# Mutating a minibinder against a Rhizobium/Agrobacterium nodulation protein

The target is a nodulation protein from the Rhizobium/Agrobacterium group.

Target sequence: MSIVGRLISRFPHRELPIRRLLAQSAEFRAVCADYEEALAAMRHWQATNCDAKAKEYGAFASELEAEIVRMLDLSTEPKP

Starting binder: MSEREEARELIERAEELIARAAERGAPEIDRAAEEAREAVERARDGLEGDFNLENIIFRLARHVRKLELAIAGHDEEVEEARRAQ

A model of the two together, with the target as the first chain:
């Protein structure tokens, strides 16, 4: 599944700013990549019943999701 | 208050973690440490200039957290290997 498909599924009303930032911002792409990696790590540690590690990666993923939302919100209010 | 003070505190934390990464010498940590060094360099440049620090701070905090998790994961794997011996 592509990163753009996952983001649109997660934020269905933000398709245009998601596509715009993915095309235009290396930093947004890096944050999204780290987000996907954190979610994958969380699922890995959940599957091995290592709850402490899963919680740490879950918390990191939540922080990254908040950053993604912040970047999307800023992109909908561009400088004139 | 700061965004400048927050950036300085994050730089100090990042440098501490980079030093701890060097003590381990583990390849899986070295990439995260290098990314953190780049984030520190950008933050120092931002403090010297009159740049918007918000994005610099978020980037620095992200790499600090990545490096923290990499070190903790390495230390846990080393401890597990010691117990298995």

All structures and binding effects here are model predictions, so experiments could tell a different story.

## R65E and E76I

Both mutations are in the binder's third helix, where Arg65 rests against target Phe60 and Glu76 grazes target Cys50 and Lys53. Predicted binding is far weaker, so the starting design remains the template. The model cannot place this mutant with confidence. A glutamate at 65 may be repelled by the target's nearby Glu56 and Glu63, but E76I could share the blame.

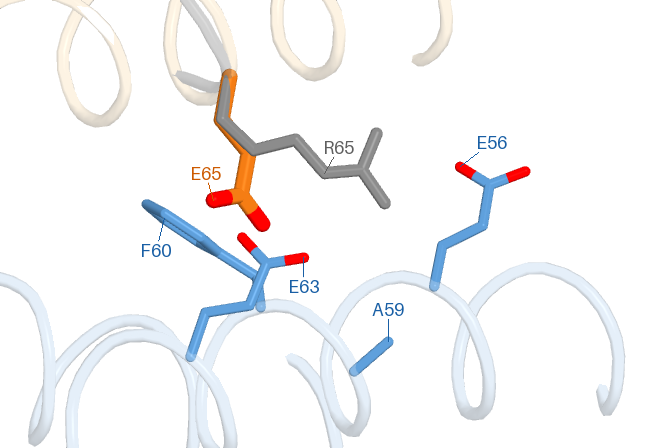
R65E overlaid on the template's pose near target Glu56, Phe60 and Glu63, with the old side chain gray, the new one orange and target residues blue. These views use one predicted model apiece and draw its polar contacts as dashes; some don't hold up in repeat predictions, and the text doesn't count them.

## E54K and A72V

In the same helix, binder Glu54 forms a salt bridge with target Arg70, and Ala72 makes a backbone hydrogen bond to target Lys53. This mutant underperforms the template in silico. Lys54 has no lasting partner, Val72 only brushes target Glu56, and binder Asn55 loses its hydrogen bond to Arg70. The lost polar contacts probably explain the drop, though either mutation could be responsible.

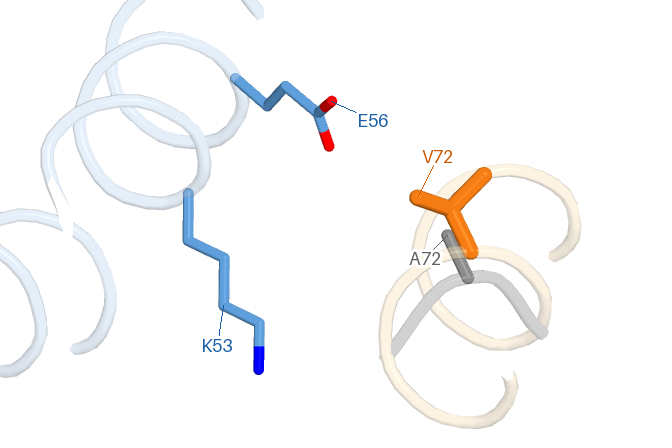
A72V beside target Lys53 and Glu56.

## F58R and E77L

Binder Phe58 lies against target Arg70, while Glu77, farther along helix 3, has no stable contact. Computed binding goes up, and this mutant becomes the template.

Leu77 now packs against target Trp45. Arg58 still leans on Arg70 despite their like charges, and binder Asn55 loses its hydrogen bond there. Covering the tryptophan with a hydrophobic side chain plausibly outweighs those costs, but neither mutation is tested alone.

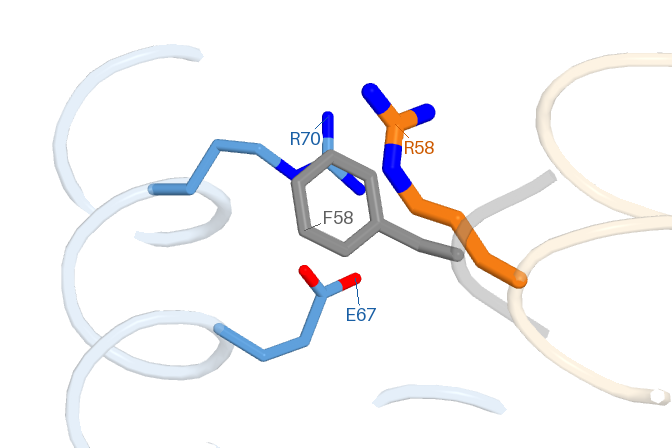
F58R with target Glu67 and Arg70.

## R31E and R62Q

Binder Arg31, in helix 2, does not engage the target. Arg62, in helix 3, forms salt bridges with target Glu27 and Asp34 and packs against target Val31 and Leu64. The pair is expected to hurt badly and is dropped.

Glu31 stays out of contact, while Gln62 sits against target Glu63, Leu64 and Glu67, hydrogen bonding to the last. A neutral amide is likely a poor substitute for an arginine that bridges acidic side chains.

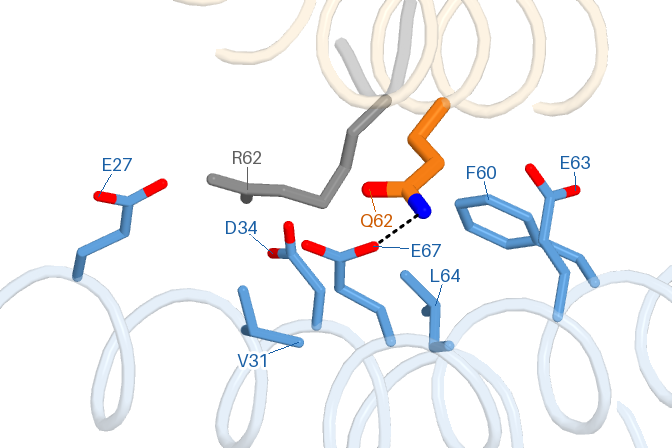
R62Q among target Glu27, Val31, Asp34, Glu63, Leu64 and Glu67.

## K66D and L69I

In helix 3, Lys66 pairs with target Asp34 and lies on target Phe60. Leu69 nestles among target Glu56, Tyr57 and Phe60, with a backbone hydrogen bond to Tyr57. By the model, the mutant is much less likely to bind than the template, and no reliable pose emerges. Facing Asp34 with another acid is an obvious suspect, although the change in shape at 69 may also matter.

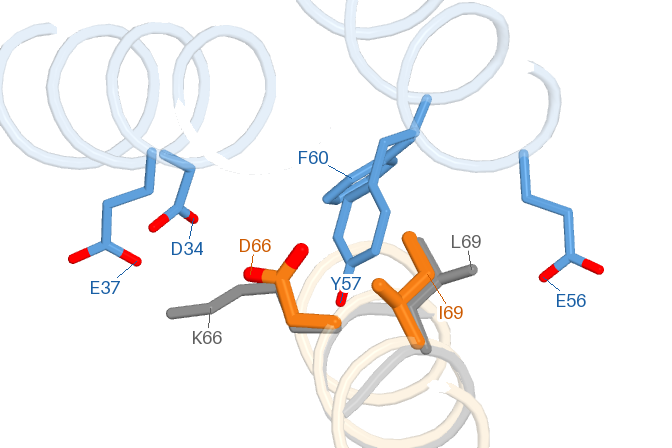
K66D and L69I overlaid on the template's pose, with target Asp34, Glu56, Tyr57 and Phe60.

## R58G

Binder Arg58 packs alongside the similarly charged target Arg70. With glycine in its place, computed binding falls sharply, so arginine stays. The model finds no convincing way to dock the mutant. Any relief from charge repulsion is probably outweighed by lost packing, or by glycine's tendency to loosen a helix.

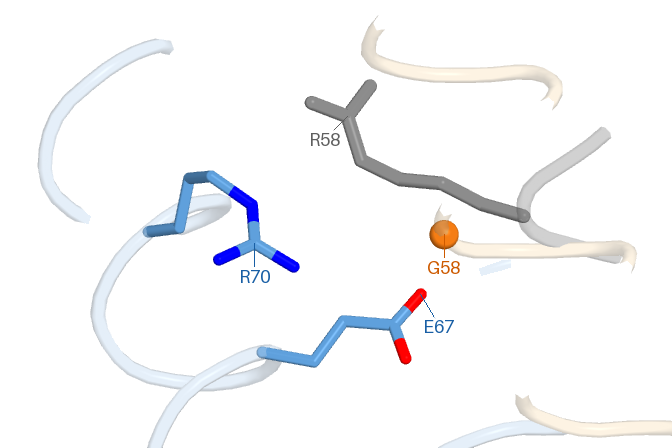
R58G near target Glu67 and Arg70.

## A72I

In the current template, binder Ala72 makes only light contact with target Lys53. Isoleucine underperforms in silico and is not kept. It finds no steady partner, and binder Glu76 comes off target Trp45, although binder Arg65 gains a salt bridge to target Glu56. Taken with the earlier valine mutant, this suggests that β-branched side chains fit poorly at 72.

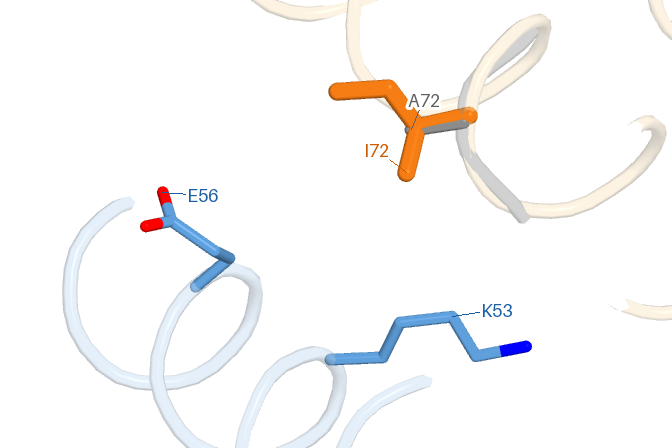
A72I next to target Lys53 and Glu56.

## G73W and E80Y

Toward the end of helix 3, Gly73 skims target Trp45 and Lys53, and Glu80 just reaches target Cys50. Predicted binding is weaker, leaving the template unchanged. Trp73 does pack against Trp45, while Tyr80 makes no lasting contact. The contacts do not explain the decline well, but a tryptophan may be too bulky for the space.

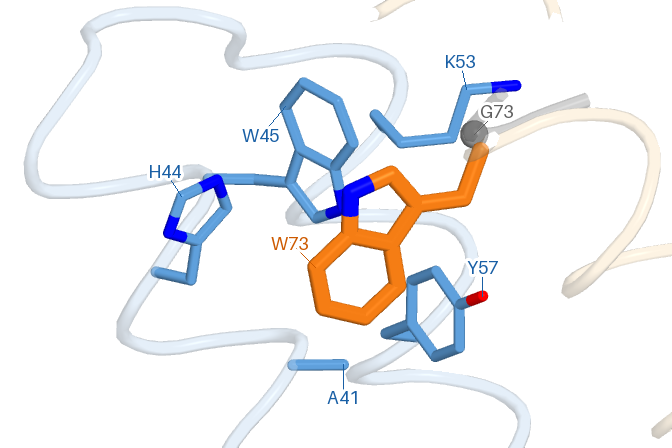
G73W with target His44, Trp45, Lys53 and Tyr57.

## R62I and K66R

Binder Arg62 and Lys66 both form salt bridges to target Asp34, and Arg62 also reaches target Glu27. This mutant falls far short of the template in silico, and its placement is uncertain. K66R preserves the charge whereas R62I removes it, so position 62 is the likelier cause, in line with the mutant containing R62Q.

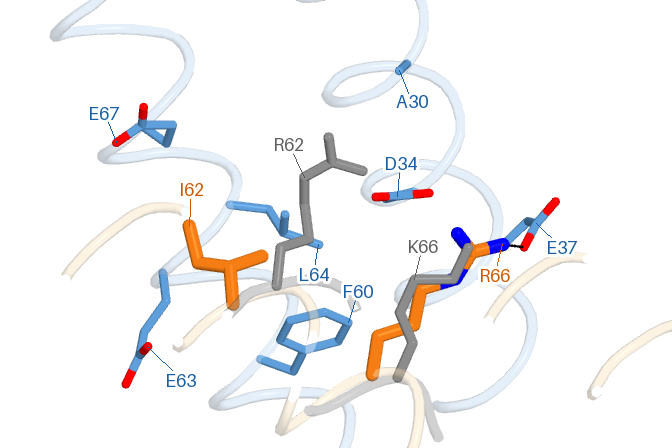
R62I and K66R facing target Asp34, Glu37, Phe60 and Leu64.

## F51R

Phe51 sits in a binder loop and has no consistent contact with the target. The arginine mutant outperforms the template in silico and replaces it. Arg51 makes no steady contact either, so direct interactions do not account for the gain. Extra positive charge might suit the largely acidic binding site from a distance.

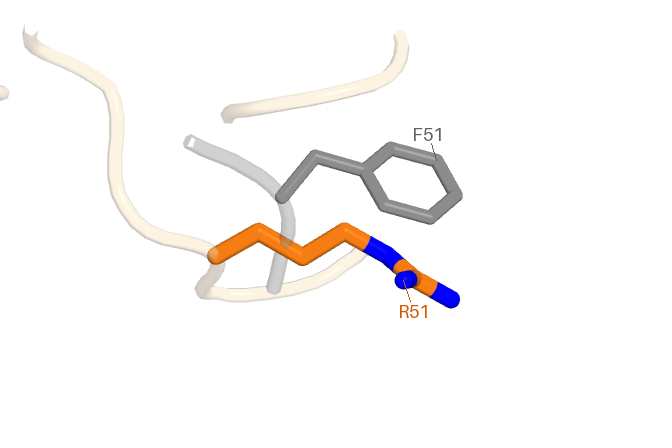
F51R, with no target residue near enough to draw.

## R65Q

Binder Arg65 rests on target Phe60 and, in this template, forms a salt bridge with target Glu63. Computed binding is about the same with glutamine, and the template stays. Gln65 keeps the Phe60 contact without the salt bridge, while binder Lys66 gains one to target Glu37. Either the charge at 65 is dispensable or the new pairing may make up for it.

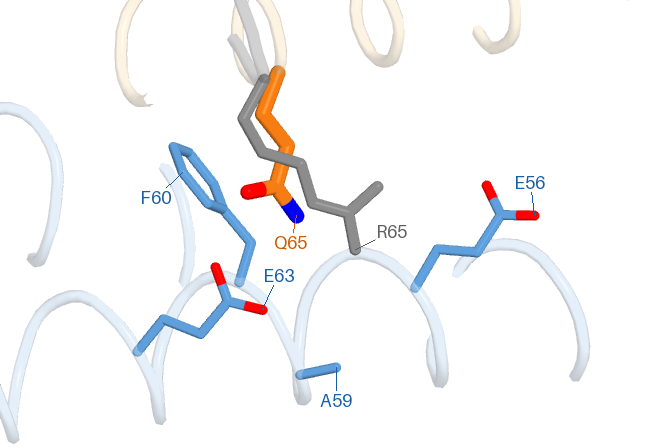
R65Q beside target Glu56, Phe60 and Glu63.

## R65Y

Here tyrosine replaces the same binder arginine, which contacts target Phe60 and Glu63. The change is expected to hurt and is set aside. Tyr65 packs against both residues but forms no salt bridge. Since glutamine gives up that bridge at no apparent cost, the rigid, bulky ring is the more likely problem.

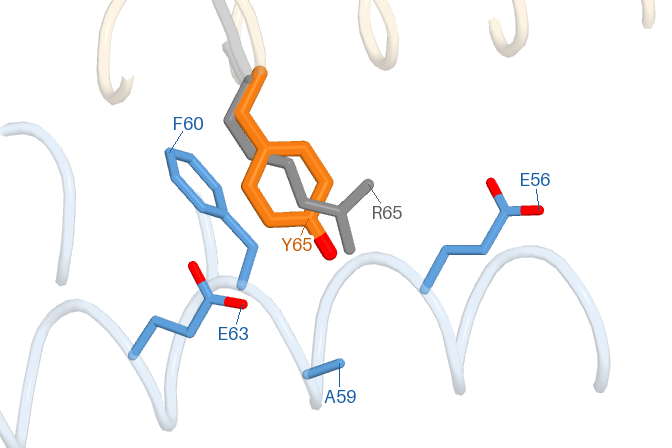
R65Y with target Glu56, Phe60 and Glu63.

## K66Y and A72E

Binder Lys66 spans target Phe60 and Asp34, pairing with the acid, and Ala72 lightly touches target Lys53. Predicted binding is much weaker than the template's, with no trustworthy pose to inspect. As in the mutant containing K66D, losing the positive charge opposite Asp34 is a reasonable explanation, but the larger residue at 72 may contribute.

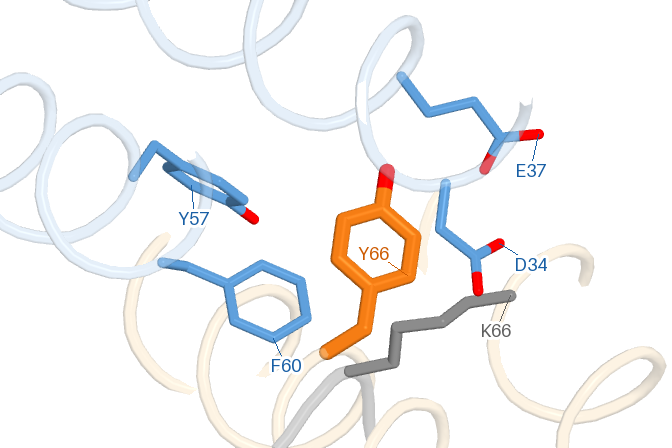
K66Y among target Asp34, Glu37, Tyr57 and Phe60.

## R65K and A72S

These mutations replace binder Arg65, on target Phe60 and Glu63, and Ala72, at the edge of target Lys53. By the model, the mutant is more likely to bind, and it becomes the template.

Lys65 retains the Phe60 packing but not the Glu63 salt bridge, and Ser72 hydrogen bonds to Lys53. Serine adds a polar group with little bulk, which may be what this spot needs, although its effect cannot be separated from that of R65K.

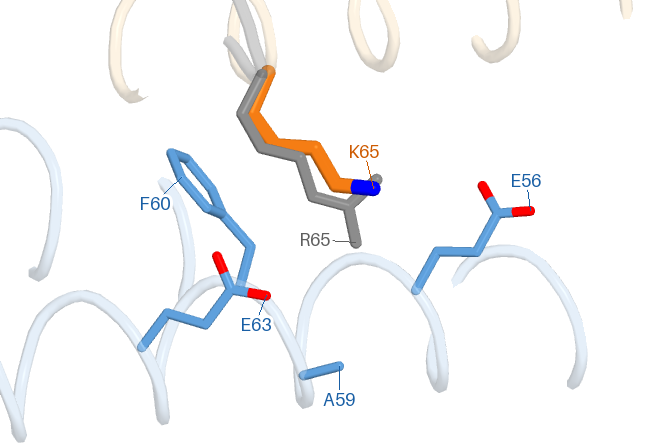
R65K near target Glu56, Phe60 and Glu63.

## R59K and E80R

In helix 3, Arg59 packs against target Glu27 and forms a salt bridge with it, while Glu80 now has no steady partner. Computed binding hardly moves, and neither mutation is carried forward. Lys59 reproduces the arginine's contacts, suggesting that either cation can serve. Arg80 adds a hydrogen bond to the backbone of target Thr48, with no evident net benefit.

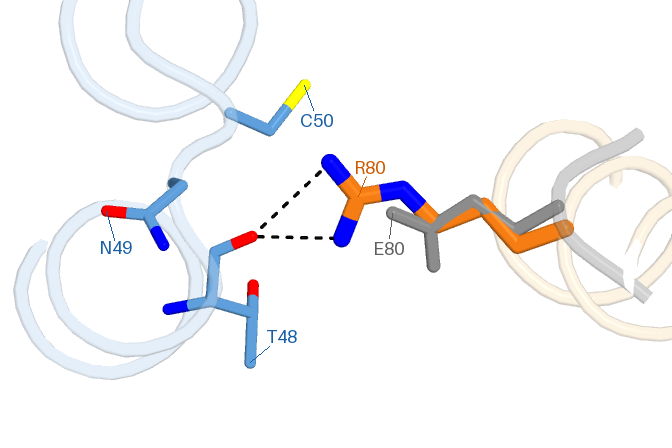
E80R by target Thr48, Asn49 and Cys50.

## A22R and A70Y

Binder Ala22, in helix 1, makes no stable target contact, and Ala70, in helix 3, grazes target Tyr57. The mutant underperforms in silico, so both alanines stay.

Arg22 remains unengaged, but Tyr70 packs against Tyr57 and hydrogen bonds to target Glu37. Binder Glu35 also ends up near target Asp34, and that repulsion may outweigh the added contacts.

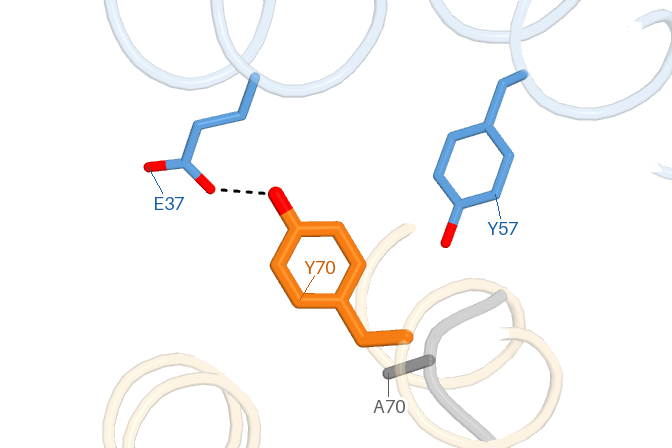
A70Y with target Glu37 and Tyr57.

## R59A and L69I

Binder Arg59 pairs with target Glu27, and Leu69 sits among target Glu56, Tyr57 and Phe60. Computed binding drops steeply, and the template stands.

Ala59 scarcely reaches Glu27. Ile69 keeps the same neighbors but loses the backbone hydrogen bond to Tyr57, and binder Glu76 leaves target Trp45 and Cys50. A new salt bridge from binder Lys66 to target Glu37 does not compensate. Both the missing charge at 59 and β-branching at 69 could be at fault.

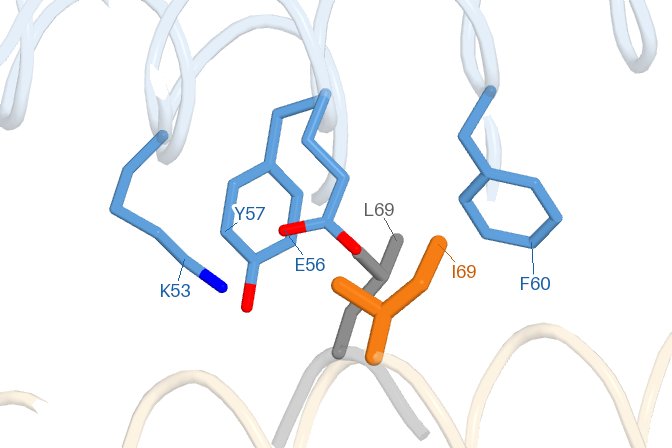
L69I surrounded by target Lys53, Glu56, Tyr57 and Phe60.

## The final design and what the target favors

The best design carries F51R, F58R, R65K, A72S and E77L. Its predicted binding is far stronger than the starting design's, and its interface is modelled with confidence.

Final binder: MSEREEARELIERAEELIARAAERGAPEIDRAAEEAREAVERARDGLEGDRNLENIIRRLARHVKKLELAISGHDELVEEARRAQ

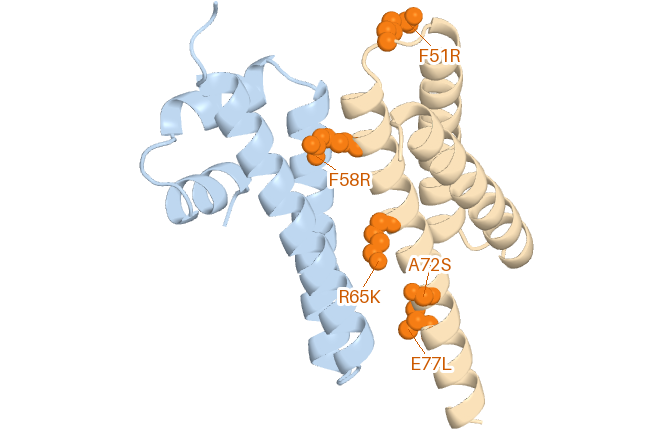
The final complex, with the target pale blue, the binder pale orange and side chains that differ from the start as orange spheres.

The predictions favor a helix that presents long, positive side chains to the target's acids. Binder Arg62 bridges target Glu27 and Asp34, Lys66 pairs with Asp34, and arginine or lysine at 59 meets Glu27. In the final design, binder Arg58 forms a salt bridge with target Glu67 while lying against target Arg70.

They also favor covering the target's aromatic residues. Binder Leu69 sits on Tyr57 and Phe60, a flexible lysine, arginine or glutamine at 65 lies on Phe60, and binder Glu76 and Leu77 pack against Trp45. Position 72 does best when small, with serine able to hydrogen bond to target Lys53. Arginine is preferred to phenylalanine at loop position 51, for reasons the contacts leave open.

The model disfavors glycine at binder position 58, tyrosine at 65 and isoleucine at 72. On the less direct evidence of paired mutations, it also argues against removing the positive charge at 59, 62 or 66, placing an acid at 65, using isoleucine at 69, and putting large aromatics at 70 or 73.